The target is a bacterial lactoylglutathione lyase, with this sequence: MKLKFNHIGIACENISEVIVFLESTFNIVSKSKIIYHENHGVDACLLTNDDGTNIELVSGKNIESFVKKKQFLYHSCWEVNNIETAIKNFCDNDAVLISEPKESLLFNNRKVAFLYTSVGILELLESE

The starting nanobody, numbered sequentially rather than by an antibody scheme, is: EVQLVESGGGLVQAGGSLRLSCVASGITLDDDWKAWYRQPPGNERDWVATINYDVTDYADSVKGRFTVSRDNAKNTLYLQMNSLEPEDTATYYCWDLDYAIWGQGTLVTVSS

Predicted complex (target, then binder):
Amino acid sequence: MKLKFNHIGIACENISEVIVFLESTFNIVSKSKIIYHENHGVDACLLTNDDGTNIELVSGKNIESFVKKKQFLYHSCWEVNNIETAIKNFCDNDAVLISEPKESLLFNNRKVAFLYTSVGILELLESE
Amino acid sequence: EVQLVESGGGLVQAGGSLRLSCVASGITLDDDWKAWYRQPPGNERDWVATINYDVTDYADSVKGRFTVSRDNAKNTLYLQMNSLEPEDTATYYCWDLDYAIWGQGTLVTVSS
Repeated sequence: MKLKFNHIGIACENISEVIVFLESTFNIVSKSKIIYHENHGVDACLLTNDDGTNIELVSGKNIESFVKKKQFLYHSCWEVNNIETAIKNFCDNDAVLISEPKESLLFNNRKVAFLYTSVGILELLESE
Repeated sequence: EVQLVESGGGLVQAGGSLRLSCVASGITLDDDWKAWYRQPPGNERDWVATINYDVTDYADSVKGRFTVSRDNAKNTLYLQMNSLEPEDTATYYCWDLDYAIWGQGTLVTVSS
């Protein structure tokens, strides 16, 4: 199974303040609108640094505990060809599925799923 | 010692209801990610429901029939199961994200 890195996810109390910080310290070349993720009850914004690294900023009740615990770098996202097959493979290796596949507006209705793993929370994003 | 203890399982007729409880000891359940899973006989453990603060989510197979809730005063997580079907027969487990621990499980048998 082939995995392609897509982005890191940052838990924010205030997305706008973190955008200002990143624009002042990184070399941000693209920034999306702030989009409400209905399926996960959060707001999100995607930024791209000049080296091609994608950074997703996330705020809302569903990630508030990460902010309170100062666990700001809370997930990484990896693309997979088939999300159902990937979930089974991860769970056969002791990962715990914490949300079923759901369409993501930020990623043009591609399916995403979240897993608790020994290397942190992983987001799986189904390839186009 | 940190433990999660599920209870409330048993034998029930199809169409019936049960409420499962998960009582924590050695820790205080917070508002962070809590979940119910189930393991049908001879099968792998499946996700059932998640509660994180006031956000709830459910597997498609139980949506509209099951409700997860929490009572912080009793240090207890609940799963209300309505309109039970034989395919809901399983050992039910609760799970806590922060401690990554499982309970011992409570068996639910739904007869036709």

All structures and binding outcomes here are computed predictions, and none has been measured.

The first mutant swaps binder Ala59 to Tyr in CDR2 and Trp95 to Tyr in CDR3, and it ranks worse than the starting design. Trp95 lies against target Val96, Ile98 and Tyr116, a largely hydrophobic strand surface, while Ala59 only grazes target Glu100. The mutant cannot be placed on the target with confidence. A smaller ring at 95 may cover the surface poorly, or a large one at 59 may not fit, but the two effects cannot be separated. The starting design remains the incumbent, the best so far and the basis for the next mutant.

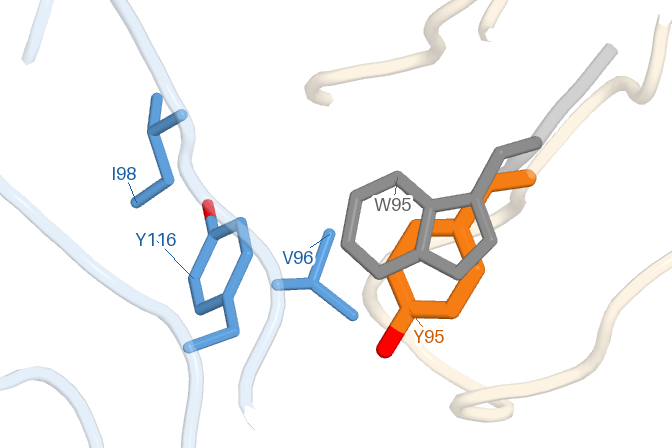
Trp95 to Tyr, with the old side chain gray, the new one orange, and target Val96, Ile98 and Tyr116 blue. Only one of the repeated predictions is pictured each time, with dashes for its possible hydrogen bonds; the text goes by what most predictions agree on, which may be fewer bonds.

Swapping Asp57 to Tyr in CDR2 is predicted to impair binding. The aspartate forms a salt bridge with target Lys102, which a neutral ring cannot replace. That loss is a plausible cause, although the modelled complex is too uncertain to show what the tyrosine does.

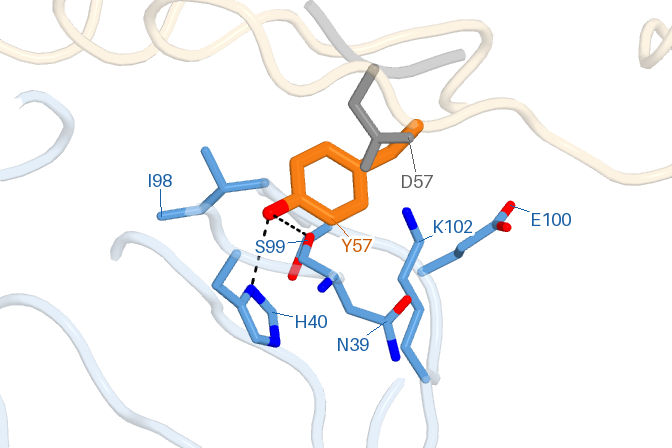
Asp57 to Tyr, near target His40, Ser99 and Lys102.

With Tyr53 to Arg and Ala59 to Ser, both in CDR2, computed binding is about unchanged. Tyr53 rests on target Ser65, whereas the arginine pairs with target Glu64 but also approaches the positive Lys68, so attraction and repulsion may cancel. Ser59, like alanine, hardly reaches target Glu100, and binder Trp33 loses its hydrogen bond to the backbone of target Asn62. Neither swap is kept.

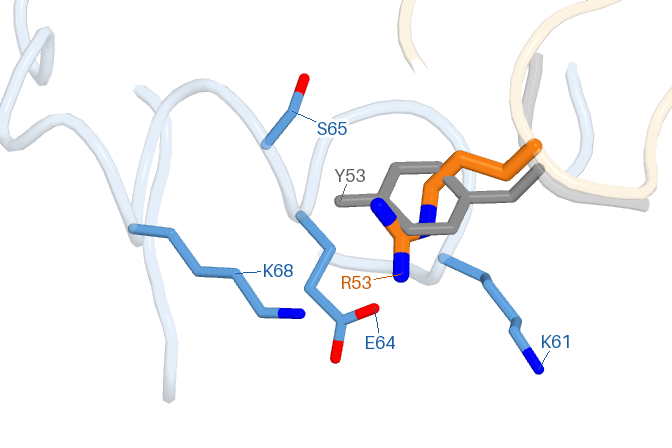
Tyr53 to Arg, with target Glu64, Ser65 and Lys68.

Asp54 to Pro, also in CDR2, ranks level with the incumbent and is not adopted. A salt bridge to target Lys61 gives way to a faint contact with target Asn62, and binder Trp33 and Asn52 lose hydrogen bonds to that asparagine. New packing may compensate, as binder Tyr53 meets target Lys61 and binder Leu97 meets target Ile121.

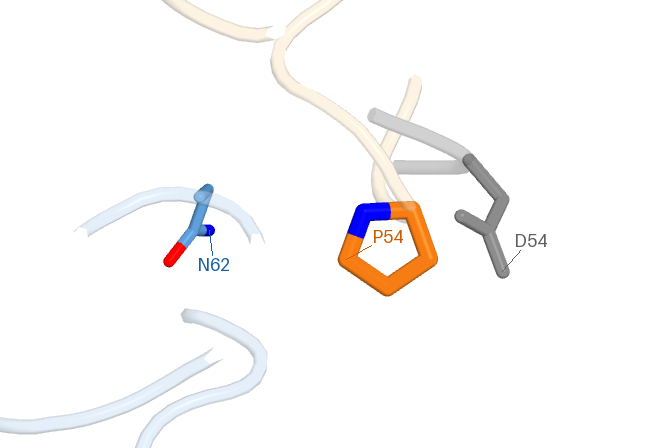
Asp54 to Pro beside target Asn62, with the old binder overlaid on the new pose.

The next mutant changes binder Leu97 to Met and Ala100 to Pro in CDR3, and the predicted effect is positive. Both positions lie against target Tyr116 before and after, but the longer, flexible methionine also reaches target Ile121. Wider hydrophobic coverage may help, as may a loop stiffened by proline, though neither swap can take the credit alone. Both pass into the new incumbent.

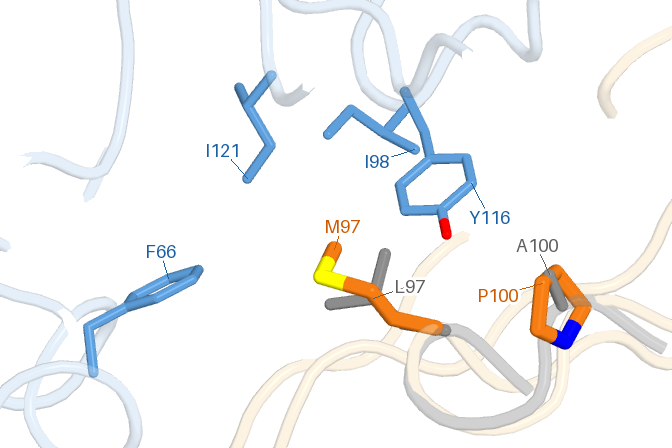
Leu97 to Met and Ala100 to Pro, with target Phe66, Ile98, Tyr116 and Ile121.

Ala59 to Thr makes no appreciable difference to predicted binding. The new CDR2 hydroxyl hydrogen-bonds to target Glu100, and binder Met97 gains contact with target Phe66. However, the backbone of binder Asp60 loses its own bond to Glu100, and binder Trp33 and Asn52 each give up a contact with target Asn62. The gains seem to be offset, and alanine stays.

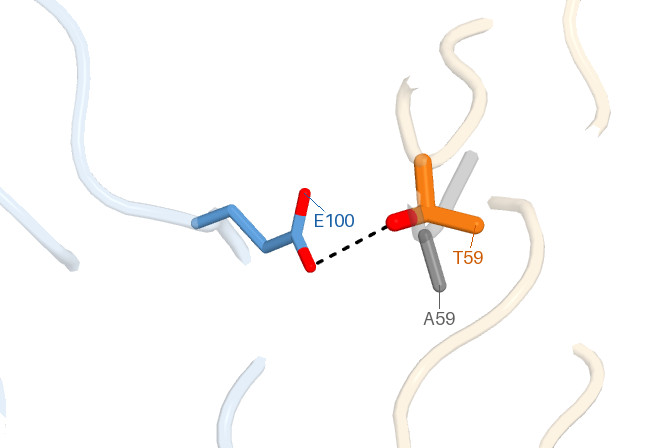
Ala59 to Thr, next to target Glu100.

Computed binding goes up when CDR2 Tyr58 is swapped to Ile. Both side chains only skim target Glu100, so direct contact does not explain the result. Elsewhere, hydrogen bonds form from the binder's Asp31 backbone to target Ser65, from Trp33 to target Asn62 and from Asp57 to target Ser99. Binder Asp32 loses its salt bridge to target Lys69, and Met97 leaves target Ile121. Isoleucine may act indirectly, by altering how its neighbours sit. It joins the incumbent.

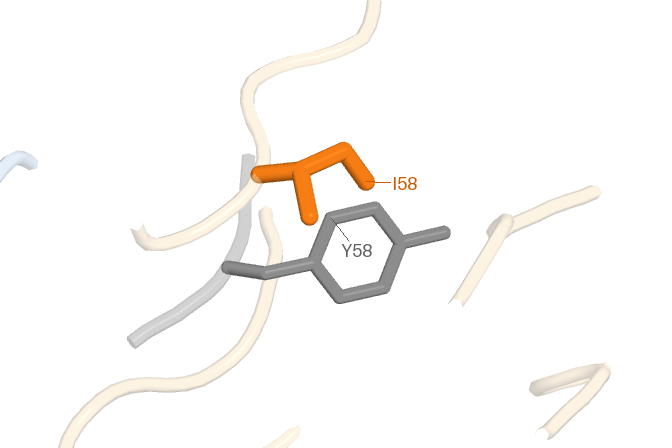
Tyr58 to Ile, with no target residue near enough to draw.

Asp57 to Tyr, now made on this incumbent, ranks worse. The tyrosine hydrogen-bonds to target His40, Asn62 and the Asn39 backbone, and leans on His40 and Ser99. It gives up the aspartate's salt bridge to target Lys102 and hydrogen bond to Ser99. Binder Asp54 also parts from target Lys61, and Trp95 from target Ile98. A well-connected ring apparently does not repay the lost charge pairing and packing.

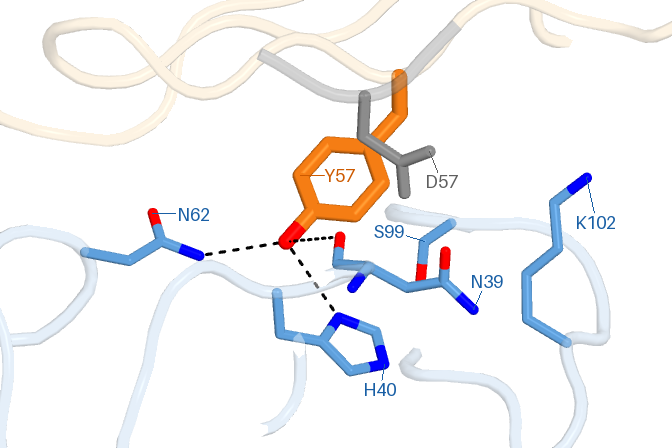
Asp57 to Tyr, among target Asn39, His40, Asn62, Ser99 and Lys102.

For Asp54 to Arg, the predicted effect is strongly negative. A positive side chain replaces the partner of target Lys61 and makes only glancing contact with target Asn62. Binder Trp33 loses its hydrogen bonds to Asn62, although Asp30 and Asp32 gain salt bridges to target Lys69. Since proline removed the Lys61 bridge from an earlier incumbent at no clear cost, arginine's charge or bulk is the likelier problem.

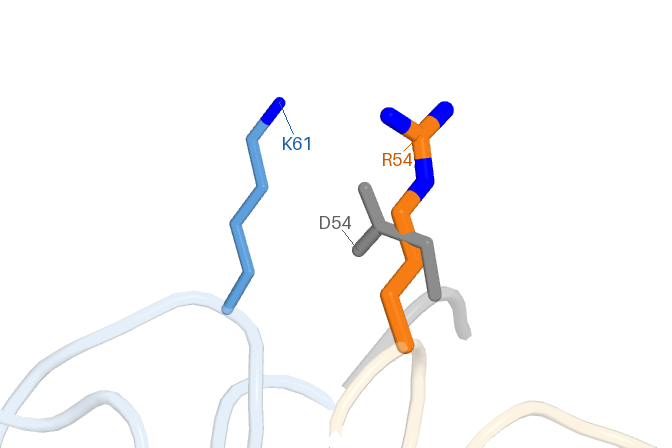
Asp54 to Arg, near target Lys61.

The Ala59 to Ile mutant ranks far worse. Isoleucine engages target Glu100 no more than alanine does, yet binder Asp57 moves close to that like charge. The Asp54 bridge to target Lys61 disappears, along with CDR1 hydrogen bonds to target Ser65 and the Asn62 backbone. Threonine, also branched, was tolerated, so the larger, greasier side chain may be shifting the binder's seating.

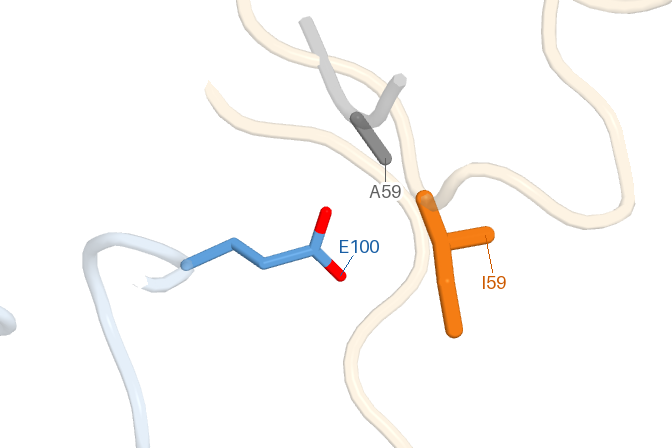
Ala59 to Ile, next to target Glu100.

Asn52 to Pro in CDR2 is predicted to improve binding. The asparagine hydrogen-bonds to the backbone of target Lys61 and Asn62, while proline keeps only the packing against Asn62. In exchange, the backbones of binder Tyr53, Asp54 and Val55 all form hydrogen bonds to Asn62, though CDR1 loses some contact with it and with target Ser65. Proline restricts backbone rotation and may hold the loop in a shape that fits around the target asparagine. This mutant becomes the incumbent.

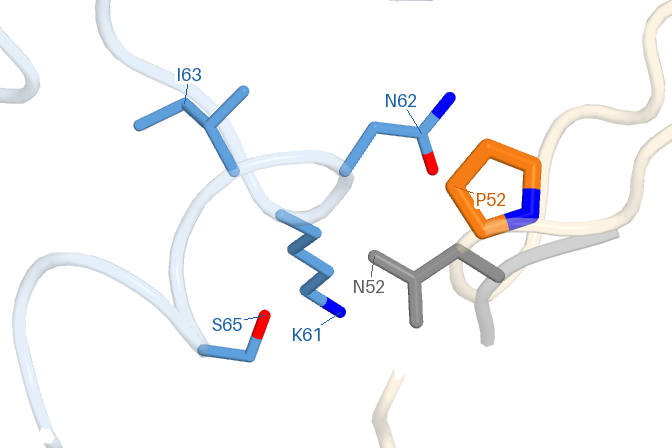
Asn52 to Pro, with target Lys61, Asn62, Ile63 and Ser65.

With Ala59 to Gly, computed binding goes down. Contact with target Glu100 remains marginal, and binder Tyr37 in the framework stops packing against target Leu97. Removing the methyl group frees the backbone, which may unsettle this face of the nanobody, but the local contacts offer no direct explanation.

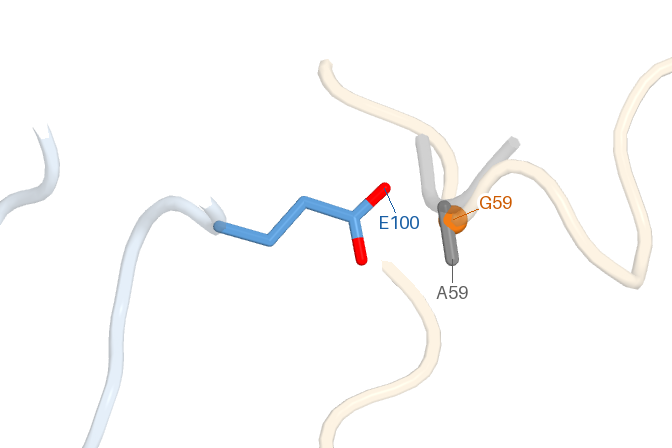
Ala59 to Gly, next to target Glu100.

Changing Asp32 to Glu in CDR1 has a negative predicted effect. The aspartate scarcely reaches target Ser65 and Lys69, whereas the longer glutamate lies along Lys69 and forms a salt bridge with it. Meanwhile, binder Asp60 loses its bridge to target Lys102, and Tyr37 its packing on target Leu97. The local gain may come at the expense of the framework's fit.

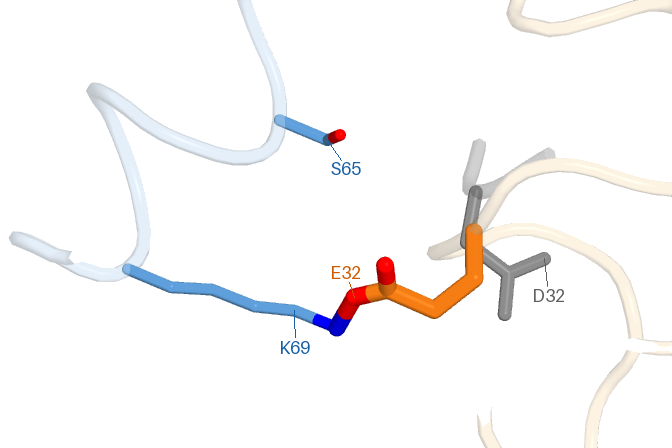
Asp32 to Glu, with target Ser65 and Lys69.

A CDR2 mutant combining Val55 to Ala with Asp57 to Thr ranks worse. Valine covers target Gly41 and bonds through its backbone to target Asn62, which alanine merely brushes. Threonine finds the backbone of target Asn39 but lacks the aspartate's hydrogen bonds to target His40 and Ser99 and its salt bridge to Lys102. Either swap could account for the decline.

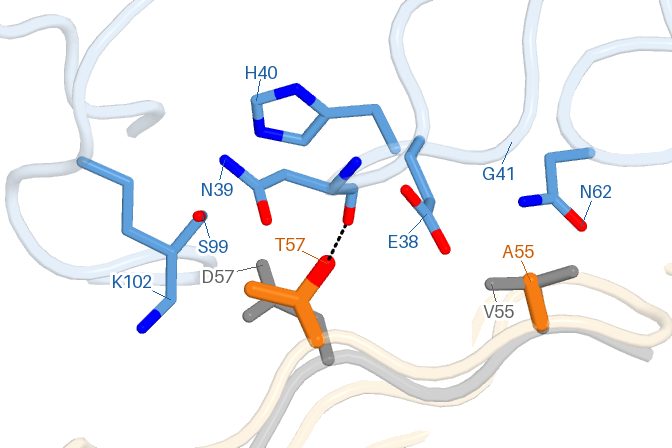
Val55 to Ala and Asp57 to Thr, with target Asn39, His40, Gly41, Asn62, Ser99 and Lys102.

Pro52 to Thr together with Ile58 to Tyr is predicted to impair binding. Threonine keeps the packing against target Asn62 and adds a hydrogen bond, while position 58 stays at the fringe of the interface. In the framework, Tyr37 loses packing on target Leu97, and Trp47 loses contacts with target Ser99 and the Ile98 backbone. Both swaps remove residues favored earlier, so both may contribute.

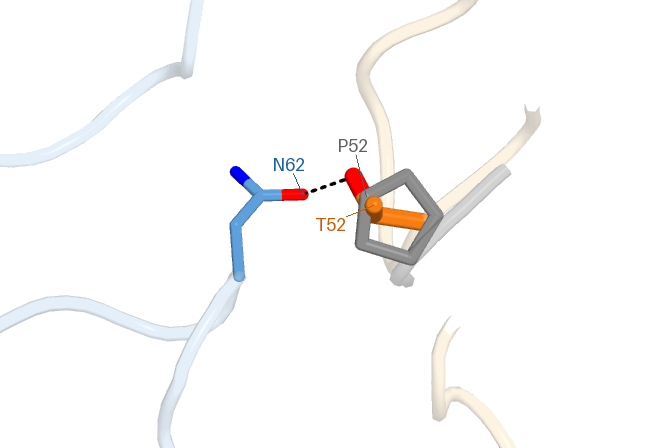
Pro52 to Thr, beside target Asn62.

Computed binding goes down sharply with Pro52 to Leu. Leucine still sits against target Asn62, but binder Trp33 loses its bond to that residue's backbone and its packing on target Phe66, and Trp47 loses its bond to the target Ile98 backbone. New CDR1 salt bridges to target Lys69 do not make up for this. Proline's value therefore seems to lie in its compact ring and backbone constraint more than in hydrophobicity.

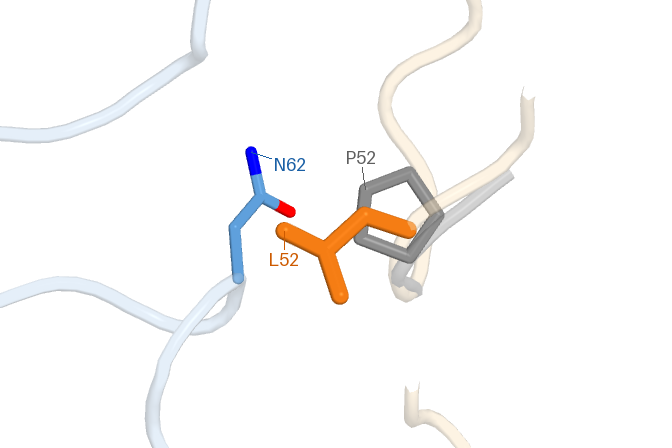
Pro52 to Leu, beside target Asn62.

In CDR3, binder Asp98 to Pro ranks worse. The aspartate pairs with Lys69 on a target helix, whereas proline makes only slight contact with target Tyr116. Binder Asp32 takes over the lysine, and the Met97 backbone gains a hydrogen bond to Tyr116. Lys69 may be better served from CDR3, or proline may distort the loop here.

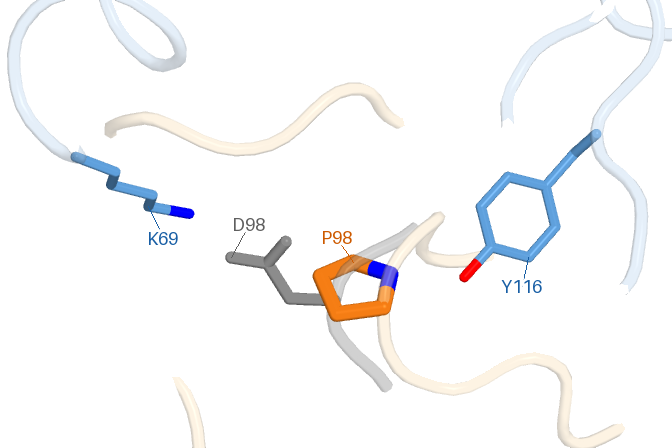
Asp98 to Pro, with target Lys69 and Tyr116.

Pairing Pro52 to Asn with Asp57 to Thr is predicted to impair binding greatly. Asn52 hydrogen-bonds to target Asn62 again, but the binder's Tyr53 backbone lets go of it, and Trp47 loses contacts with target Leu97 and Ile98. Thr57 hardly meets target Asn39 and has none of the aspartate's links to target His40, Ser99 and Lys102. The large drop may reflect losing loop shape and a polar anchor together.

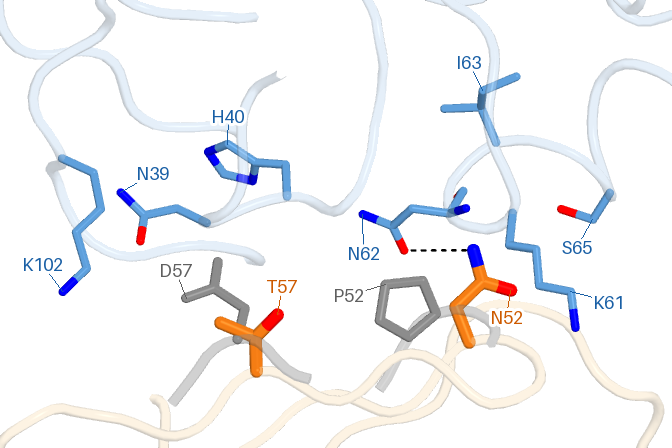
Pro52 to Asn and Asp57 to Thr, with target Asn39, His40, Asn62 and Lys102.

For Trp33 to Tyr in CDR1 with Thr56 to Phe in CDR2, the predicted effect is negative. Tyrosine preserves the bond to the target Asn62 backbone and the packing on target Phe66 and Ile98. Thr56 grazes target Asn39, and phenylalanine finds no stable partner. The binder's Asp54 and Val55 backbones lose their bonds to Asn62, and Met97 leaves target Ile121. These losses may explain the result but cannot be assigned to either swap.

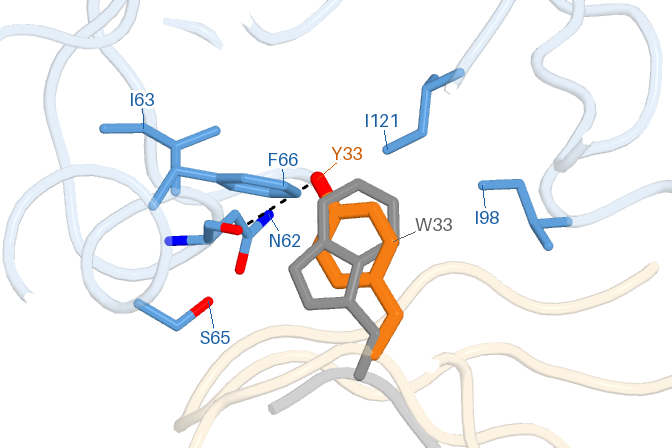
Trp33 to Tyr, with target Asn62, Phe66, Ile98 and Ile121.

The best design overall carries Asn52 to Pro, Tyr58 to Ile, Leu97 to Met and Ala100 to Pro. It ranks far better than the start, and its interface is predicted with moderate confidence. Its sequence is: EVQLVESGGGLVQAGGSLRLSCVASGITLDDDWKAWYRQPPGNERDWVATIPYDVTDIADSVKGRFTVSRDNAKNTLYLQMNSLEPEDTATYYCWDMDYPIWGQGTLVTVSS

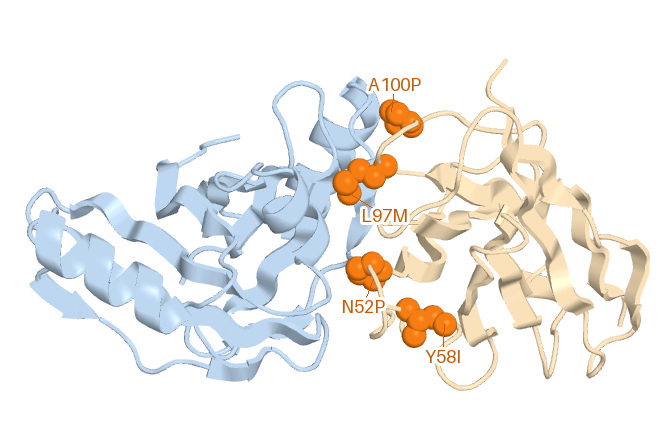
The whole final complex, with the target pale blue, the binder pale orange and the side chains that differ from the start as orange spheres.

The predictions favor a binder that covers the target's strand residues Val96, Leu97, Ile98, Tyr116 and Ile121 with aromatic and other nonpolar side chains. Binder Trp33, Tyr37, Trp47, Trp95 and Trp102 supply the rings, though none was swapped alone, and Met97 and Pro100 are favored as a pair.

Around target Asn62, they favor backbone hydrogen bonds from binder positions 53 to 55, with proline at 52 apparently setting the shape. Isoleucine is preferred to tyrosine at 58, and position 59 suits a small side chain such as alanine. Aspartate is favored at binder 57, facing target His40, Ser99 and Lys102, and at binder 98, facing target Lys69.

On the binder, the predictions argue against leucine at 52, arginine at 54, tyrosine and probably threonine at 57, isoleucine or glycine at 59, glutamate at 32 and proline at 98. An added hydrogen bond or salt bridge often brings no predicted gain when contacts elsewhere are lost, so each swap is best judged across the whole interface.